# Reshaping a nanobody's loops against ketohydroxyglutarate aldolase

The target is ketohydroxyglutarate aldolase from Actinophytocola xanthii, possibly just one domain of it. The site spans a strand surface and a neighboring helix, mixing threonines and hydrophobic side chains with several acidic ones.

Target sequence: MERVTVTIEDGADFSTVVEALRRAGFTVAEPLETLGVVTGTVERDALASLSAVPGVSDVERQYEIQLPPPDAPVQ

Starting nanobody: QVQLQESGGGLVQPGGSLRLSCAASGRIFGIYGESWFRQAPGKEREFVAVAKVKTGRTFYADSVQGRFTVSRDDAKNTVYLQMNSLKPEDTAVYYCAITTAYDGLHFKDYWGQGTQVTVSA

Co-folded model of the target and the binder:
Amino acid sequence: MERVTVTIEDGADFSTVVEALRRAGFTVAEPLETLGVVTGTVERDALASLSAVPGVSDVERQYEIQLPPPDAPVQ
Amino acid sequence: QVQLQESGGGLVQPGGSLRLSCAASGRIFGIYGESWFRQAPGKEREFVAVAKVKTGRTFYADSVQGRFTVSRDDAKNTVYLQMNSLKPEDTAVYYCAITTAYDGLHFKDYWGQGTQVTVSA
């Protein structure tokens, strides 16, 4: 199971796209309609199917990243 | 852990301009929204602006539409609020917030400490 974030197009019906994602094998963890994103899990083999859902703008795997302090010294 | 720091507040005359900055640091699972809120003394915190990071679309409260602009510098992980045509009604403590997936699956908002903007007649 891959943890992913799906970005939904601003013009699409958010709930309709989320339901289509579920039918394509997406298990929803949390929708955030105000920002047009939804997180969840999907089998690796079905990952490409999520990108094909109408209204999906992007599908990204979740990775932890480290942001440097704003005033960190530059070498 | 995520840390936010606002700066750029101050005292300005009506009609003036200020640019607020908000810098984020720490460990995150992406940034999905960057928002500004404000709170005047004795009032509830109110929405000012948001940028949907993944689509690039921005939204503004009616009271600031056309006067305030959100932008960002990805290289510095900094978001800006350009405030033009300032009015006494804009006097408030301004807070930035980011929305991230704190565990990779669930969203959380992280808030800065606030910066004071005072518009005096």
């Amino acid at each position: 199971m891959e943890r992913v974030t799906v970005t939904i197009e601003d013009g699409a019906d958010f709930s309709t796209v989320v339901e289509a994602l579920r039918r394509a094998g997406f298990t929803v963890a949390e929708p955030l309609e105000t920002l047009g994103v939804v997180t969840g899990t999907v089998e690796r083999d079905a990952l490409a199917s999520l990108s094909a859902v109408p209204g999906v703008s992007d599908v990204e795997r979740q990775y932890e990243i480290q942001l440097p302090p704003p005033d960190a010294p530059v070498q | 852990q995520v840390q936010l720091q606002e700066s750029g507040g101050g005292l300005v005359q009506p009609g003036g301009s200020l640019r607020l900055s908000c810098a984020a640091s720490g460990r995150i699972f992406g940034i999905y929204g960057e928002s500004w809120f404000r709170q005047a003394p004795g009032k509830e915190r109110e929405f000012v602006a948001v940028a949907k990071v993944k689509t690039g679309r921005t939204f503004y409260a009616d009271s600031v539409q056309g006067r305030f602009t959100v932008s960002r510098d990805d290289a510095k992980n900094t978001v800006y609020l350009q405030m033009n045509s300032l009015k006494p009604e804009d006097t408030a403590v301004y807070y930035c917030a980011i929305t991230t997936a704190y565990d990779g699956l669930h969203f959380k908002d992280y808030w800065g400490q606030g910066t004071q903007v005072t518009v005096s007649a």

Numbering is sequential along each chain, not by an antibody scheme. Structures and outcomes are computed rather than measured, so every verdict on binding is a prediction from a modelled interface.

Initially, the nanobody's CDR1 follows target residues 62–67, CDR2 pairs lysines with target D10 and E60, and CDR3 covers the strands around target T39. Each design modifies the template, the best design so far, and its replacements carry forward only if it becomes the new template.

## Y32L/K52R/K54R

Y32L/K52R/K54R is predicted to bind worse than the start. Both arginines preserve the lysines' salt bridges to target D10 and E60. Leucine, however, loses the tyrosine's hydrogen bonds to target T5 and Q62 and most of its packing, probably the main cost.

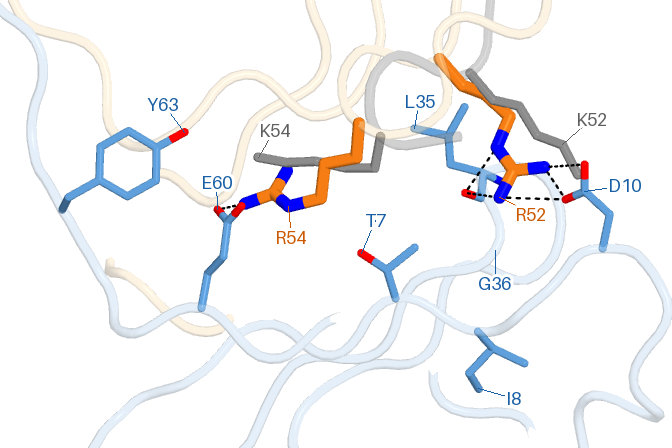
K52R/K54R near target D10, L35 and E60, with old side chains gray, new ones orange and target residues blue. Throughout, dashed lines are the polar contacts of just the one model drawn; the discussion ignores those that don't recur across predictions.

## R27I/Y32W/G104K

The calculation strongly disfavors R27I/Y32W/G104K and finds no reliable pose. Isoleucine cannot reproduce binder R27's salt bridge to target E64, tryptophan lacks the tyrosine hydroxyl, and lysine would bring positive charge near target R3. Any of these could contribute.

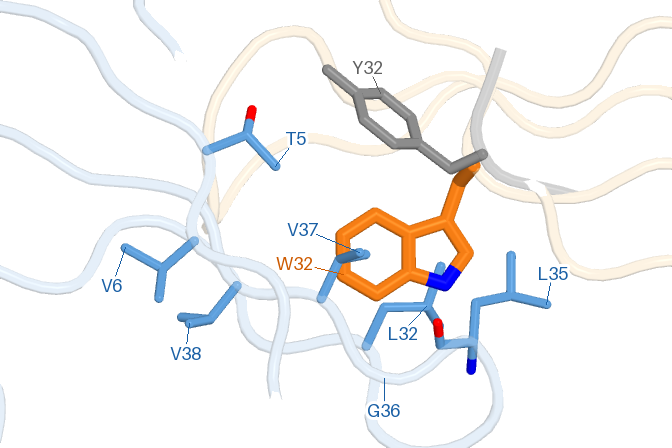
Y32W laid onto the template's pose, near target T5, L35 and V37.

## F29P/K52R/K54R

F29P/K52R/K54R is predicted to bind better and becomes the template. The pose shifts: proline meets target Q66 instead of Y63 and E64, and binder S25, G26 and R27 lose contacts. Both salt bridges from CDR2 persist, while binder R52 adds hydrogen bonds to the backbone of target E33 and T34. Arginine's multiple donors may explain the gain, though the proline's contribution cannot be separated.

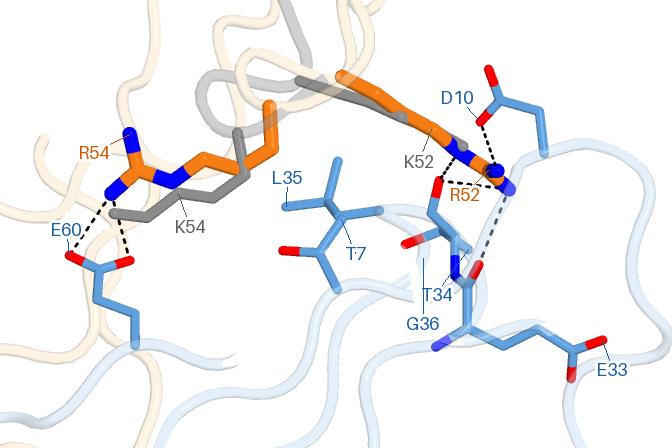
K52R/K54R with target D10, E33, T34 and E60.

## I31V/G104A/L105G

With I31V/G104A/L105G, the modelled interaction gets weaker. Binder positions 31 and 104 contribute little contact before or after, so the likely cause is losing L105's packing against target R3, A29 and G40. The nanobody also moves, breaking hydrogen bonds from its Y32 to target Q62 and its D103 to target R3.

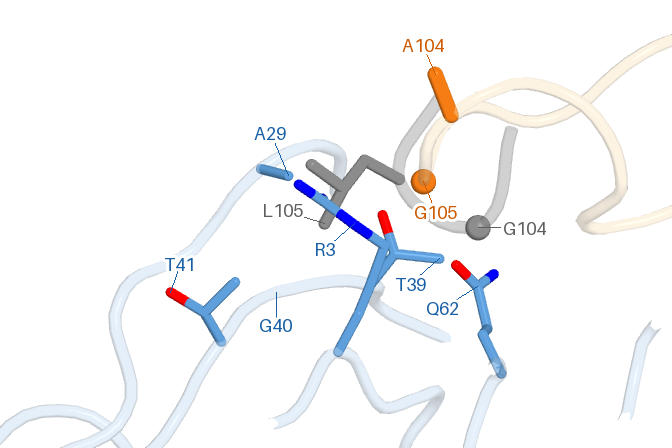
G104A/L105G beside target R3, A29, T39 and G40.

## P29L/Y32P/V50T

P29L/Y32P/V50T is predicted to bind far worse, with no dependable placement. The template's Y32 hydrogen-bonds to target T5, E60 and Q62. Proline offers no equivalent and may distort CDR1.

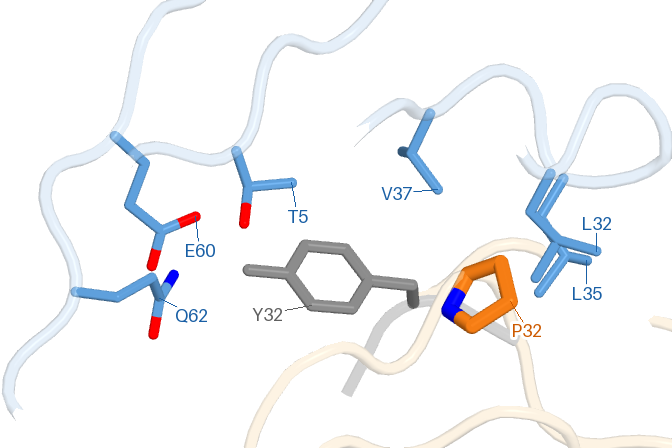
Y32P superimposed on the template's pose, facing target T5, E60 and Q62.

## R27H/Y32N/H106S

R27H/Y32N/H106S is heavily disfavored by the calculation, and its pose is uncertain. Binder R27 and H106 hardly engage the target in the template, which points to position 32. Asparagine is polar but probably too short to substitute for tyrosine.

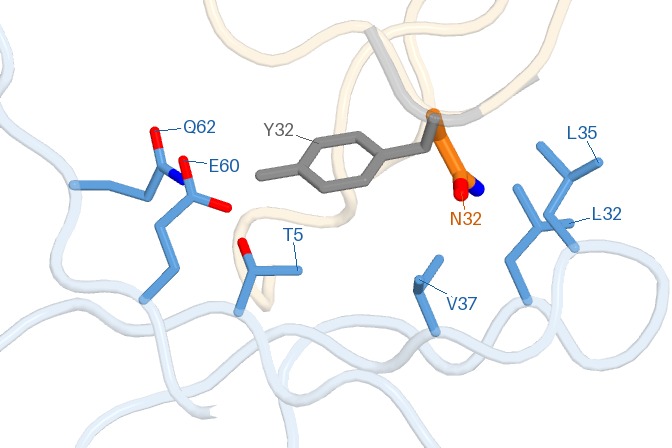
Y32N placed in the template's pose, near target T5, V37 and Q62.

## R52E/R54Y/F107G

The modelled interaction gets much weaker with R52E/R54Y/F107G, leaving no trustworthy structure. Both positive partners for target D10 and E60 disappear, and glutamate may repel the aspartate. Glycine also removes the ring covering target L32 and V37.

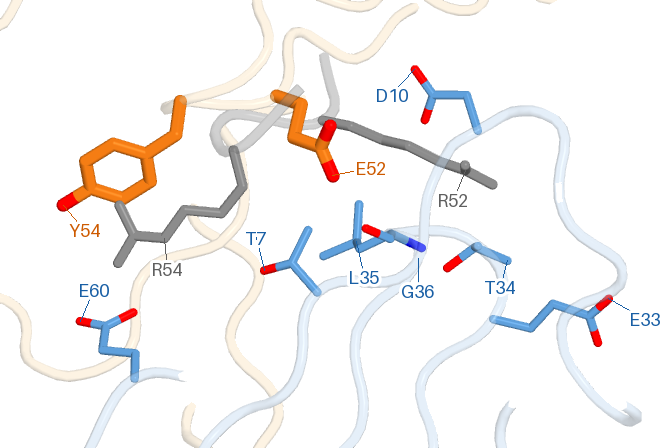
R52E/R54Y overlaid on the template's pose beside target D10 and E60.

## R54T/T99R/Y102V

R54T/T99R/Y102V is predicted to bind much worse and cannot be positioned reliably. Threonine cannot maintain the salt bridge to target E60, and a long, charged arginine may fit poorly where binder T99 rests against target L35.

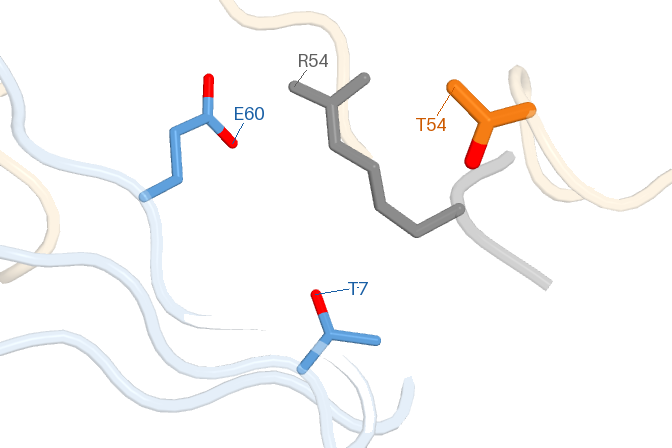
R54T laid onto the template's pose, with target T7 and E60.

## R27K/A51L/R54L

For R27K/A51L/R54L, predicted binding falls sharply and no convincing pose emerges. Leucine at binder position 54 has no charge to offer target E60. Enlarging binder A51, which only grazes target L35, might also disturb CDR2.

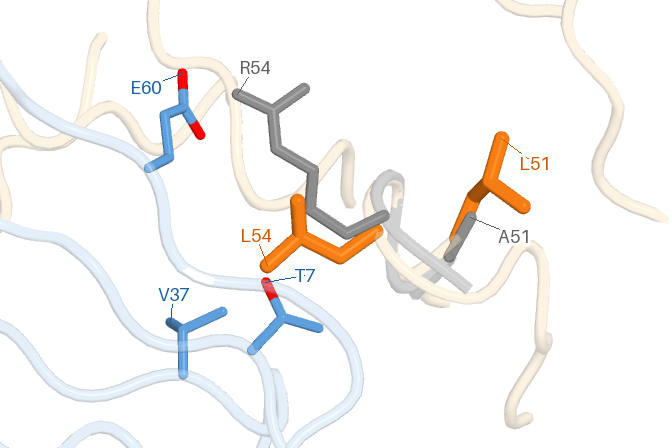
A51L/R54L set into the template's pose, near target T7, V37 and E60.

## Y32K/T55D/D103G

The calculation disfavors Y32K/T55D/D103G. In a shifted pose, lysine trades the tyrosine's hydrogen bonds for a salt bridge to target E60, aspartate loses the threonine's hold on target D10, and the backbone bond to target R3 disappears. Further salt bridges, from binder R54 to target D58 and binder R57 to target D10, apparently do not compensate.

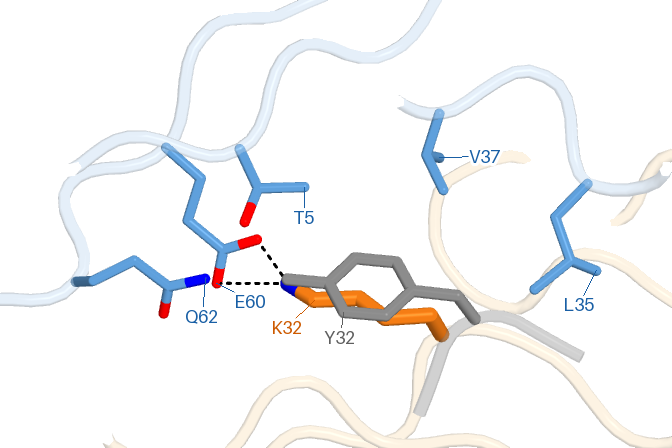
Y32K among target T5, V37, E60 and Q62.

## R27E/G33Y/R54L

R27E/G33Y/R54L makes the modelled interaction far weaker, with no secure pose. Target E60 again loses its arginine partner, and a tyrosine replacing binder G33 may crowd the space beside target L35.

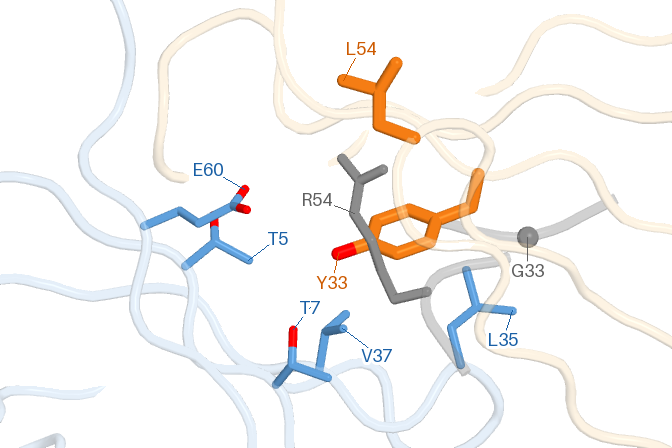
G33Y/R54L with target T7, L35 and E60.

## R57G/A101L/Y102S

R57G/A101L/Y102S is favored by the calculation and becomes the template. Leucine reaches target Q62, whereas alanine only brushed target T39. Glycine gives up packing against target D10, and serine loses a marginal contact with target Q66. As the pose shifts, binder F47 and F59 meet target T34, and binder V50 meets target L35. The added packing plausibly outweighs the losses.

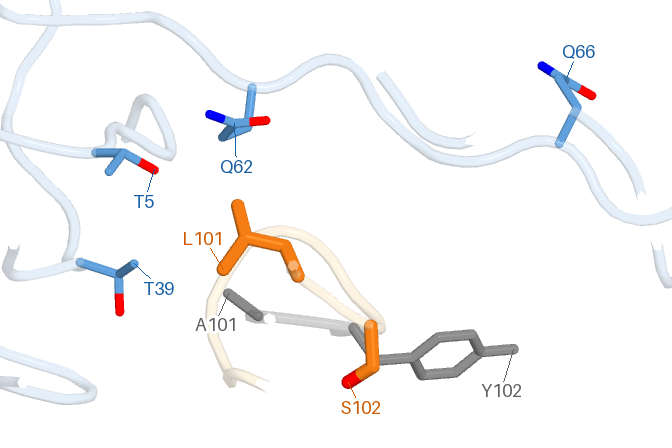
A101L/Y102S near target T39, Q62 and Q66.

## G30I/G33R/V50S

G30I/G33R/V50S is predicted to bind far worse, and its placement is unresolved. Arginine adds bulk and charge near target L35, while serine removes a hydrophobic partner for that leucine. Replacing both glycines may also restrict CDR1.

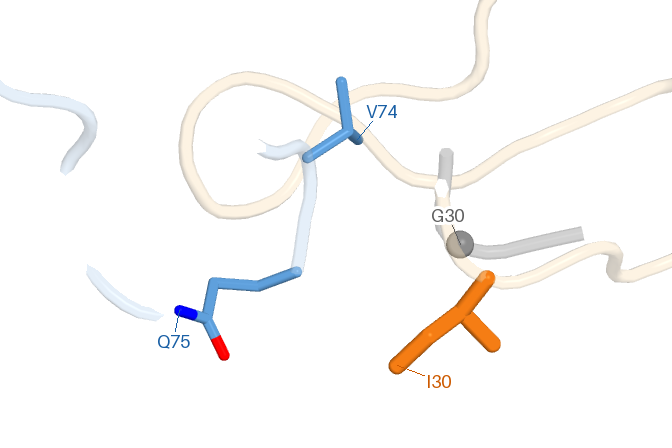
G30I overlaid on the template's pose beside target V74 and Q75.

## G30N/E34A/T58I

With G30N/E34A/T58I, the modelled interaction gets stronger, giving a new template. Asparagine hydrogen-bonds to target Q62, where glycine had no lasting contact, and an amide suits that polar partner. Binder Y32 gains packing against target V37 and E60, binder F59 switches to target D10, and binder F47 and V50 lose their packing. The other two replacements make no persistent contact but could act indirectly.

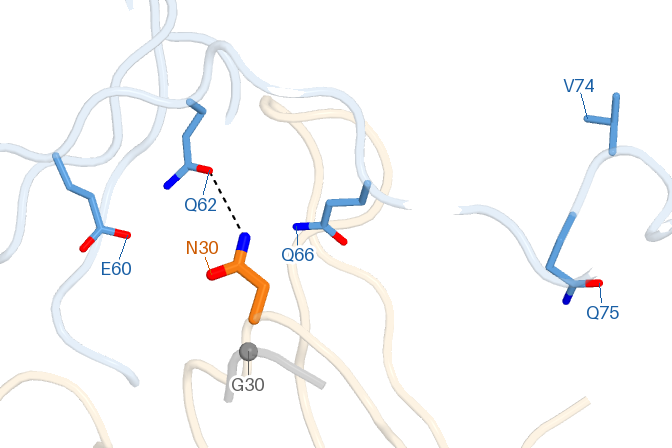
G30N with target E60, Q62 and Q66.

## P29V/G33V/T55S

The calculation strongly disfavors P29V/G33V/T55S and yields no credible pose. Serine keeps a hydroxyl for target D10 but lacks threonine's methyl group. That seems modest for such a large drop, so altered CDR1 shape or crowding near target L35 may contribute.

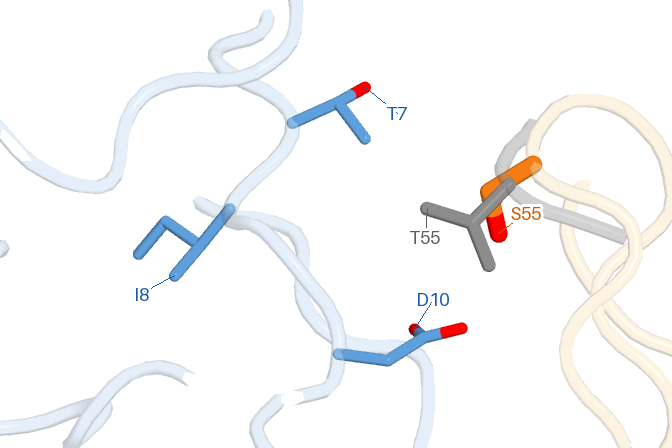
T55S placed in the template's pose, near target T7, I8 and D10.

## N30R/R54Y/L105S

N30R/R54Y/L105S is predicted to bind much worse. The salt bridge to target E60 passes from binder position 54 to 30, and binder Y32 loses its contacts with target E60 and V37. Serine retains the backbone bond to target T39 without leucine's packing, suggesting that this bond alone is insufficient.

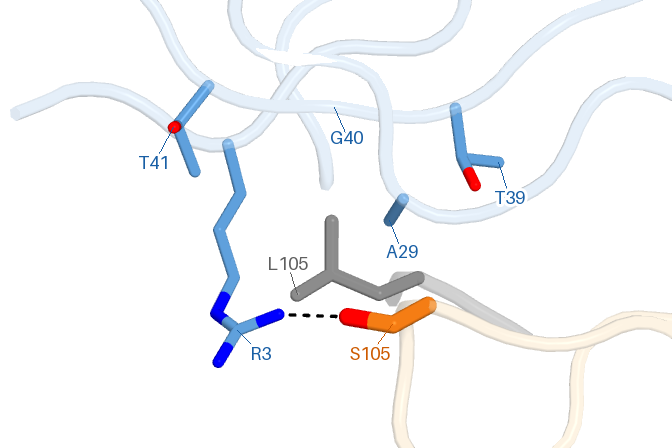
L105S beside target R3, A29, T39 and G40.

## Y32L/L101Q/L105H

Y32L/L101Q/L105H greatly weakens the modelled interaction. Histidine preserves binder L105's contacts, and glutamine hydrogen-bonds to target T5 and Q62. The likelier costs are the lost tyrosine network and the loss of CDR3's backbone bonds to target R3 and E30.

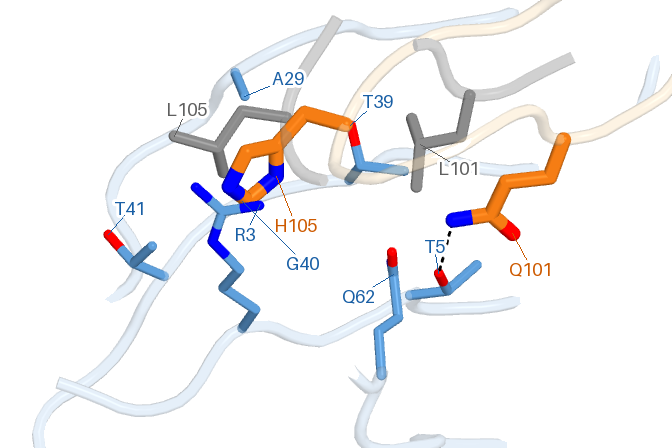
L101Q/L105H among target R3, T5, T39 and Q62.

## R52V/R54Y/F107Q

Predicted binding is far worse for R52V/R54Y/F107Q, which has no reliable pose. Neither CDR2 replacement can form a salt bridge, and polar glutamine is probably a poor substitute for phenylalanine against target L32 and V37.

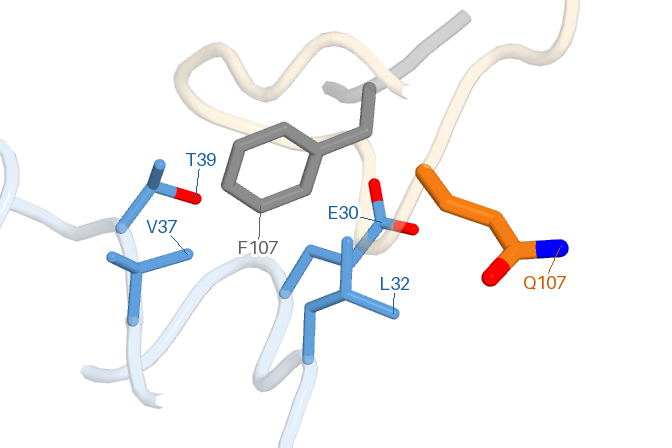
F107Q superimposed on the template's pose, with target E30, L32, V37 and T39.

## Y32F/L105F/F107L

Y32F/L105F/F107L is strongly disfavored by the calculation. Binder F32 still lies against target T5 and V37 but loses the hydroxyl's hydrogen bonds. Binder F105 keeps only target R3, and binder L107 loses target E30 and V37. Hydrophobic character alone seems inadequate without matching shape and polar groups.

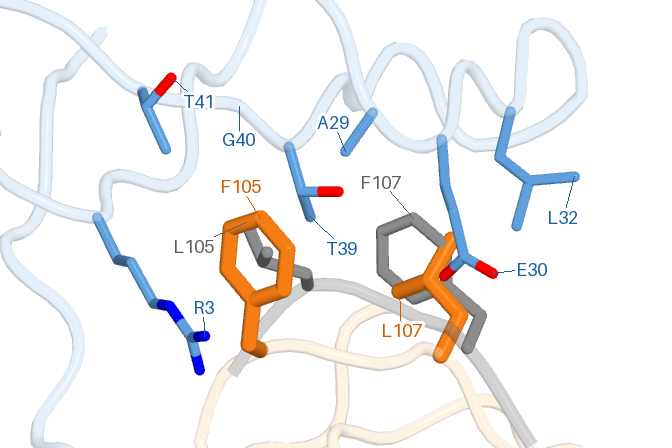
L105F/F107L near target R3, E30, L32 and T39.

## The resulting nanobody

The best design combines F29P/K52R/K54R, R57G/A101L/Y102S and G30N/E34A/T58I. It is predicted to bind far better than the start, with a confidently modelled interface.

Final sequence: QVQLQESGGGLVQPGGSLRLSCAASGRIPNIYGASWFRQAPGKEREFVAVARVRTGGIFYADSVQGRFTVSRDDAKNTVYLQMNSLKPEDTAVYYCAITTLSDGLHFKDYWGQGTQVTVSA

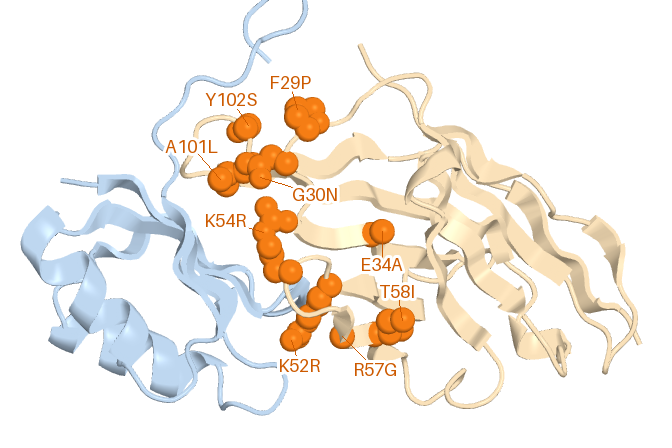
The final complex, with the target pale blue, the binder pale orange and side chains differing from the start as orange spheres.

## What this target wants

Because replacements always come in groups, individual preferences are inferences. In CDR1, the predictions favor tyrosine at 32, its ring against target V37 and its hydroxyl among target T5, E60 and Q62. Binder N30 and L101 supply further polar and packing contacts with target Q62.

In CDR2, they favor positive charge, with R52 facing target D10 and R54 facing target E60, while binder T55 and F59 also engage target D10. In CDR3, they favor a compact T99 against target L35, leucine at 105 against target R3, A29 and G40, and phenylalanine at 107 over target L32 and V37. Backbone hydrogen bonds tie this loop to target R3, E30 and T39.

The predictions argue against replacing binder Y32, removing positive charge at 52 or 54, enlarging G33, or changing the shapes of L105 and F107, even conservatively.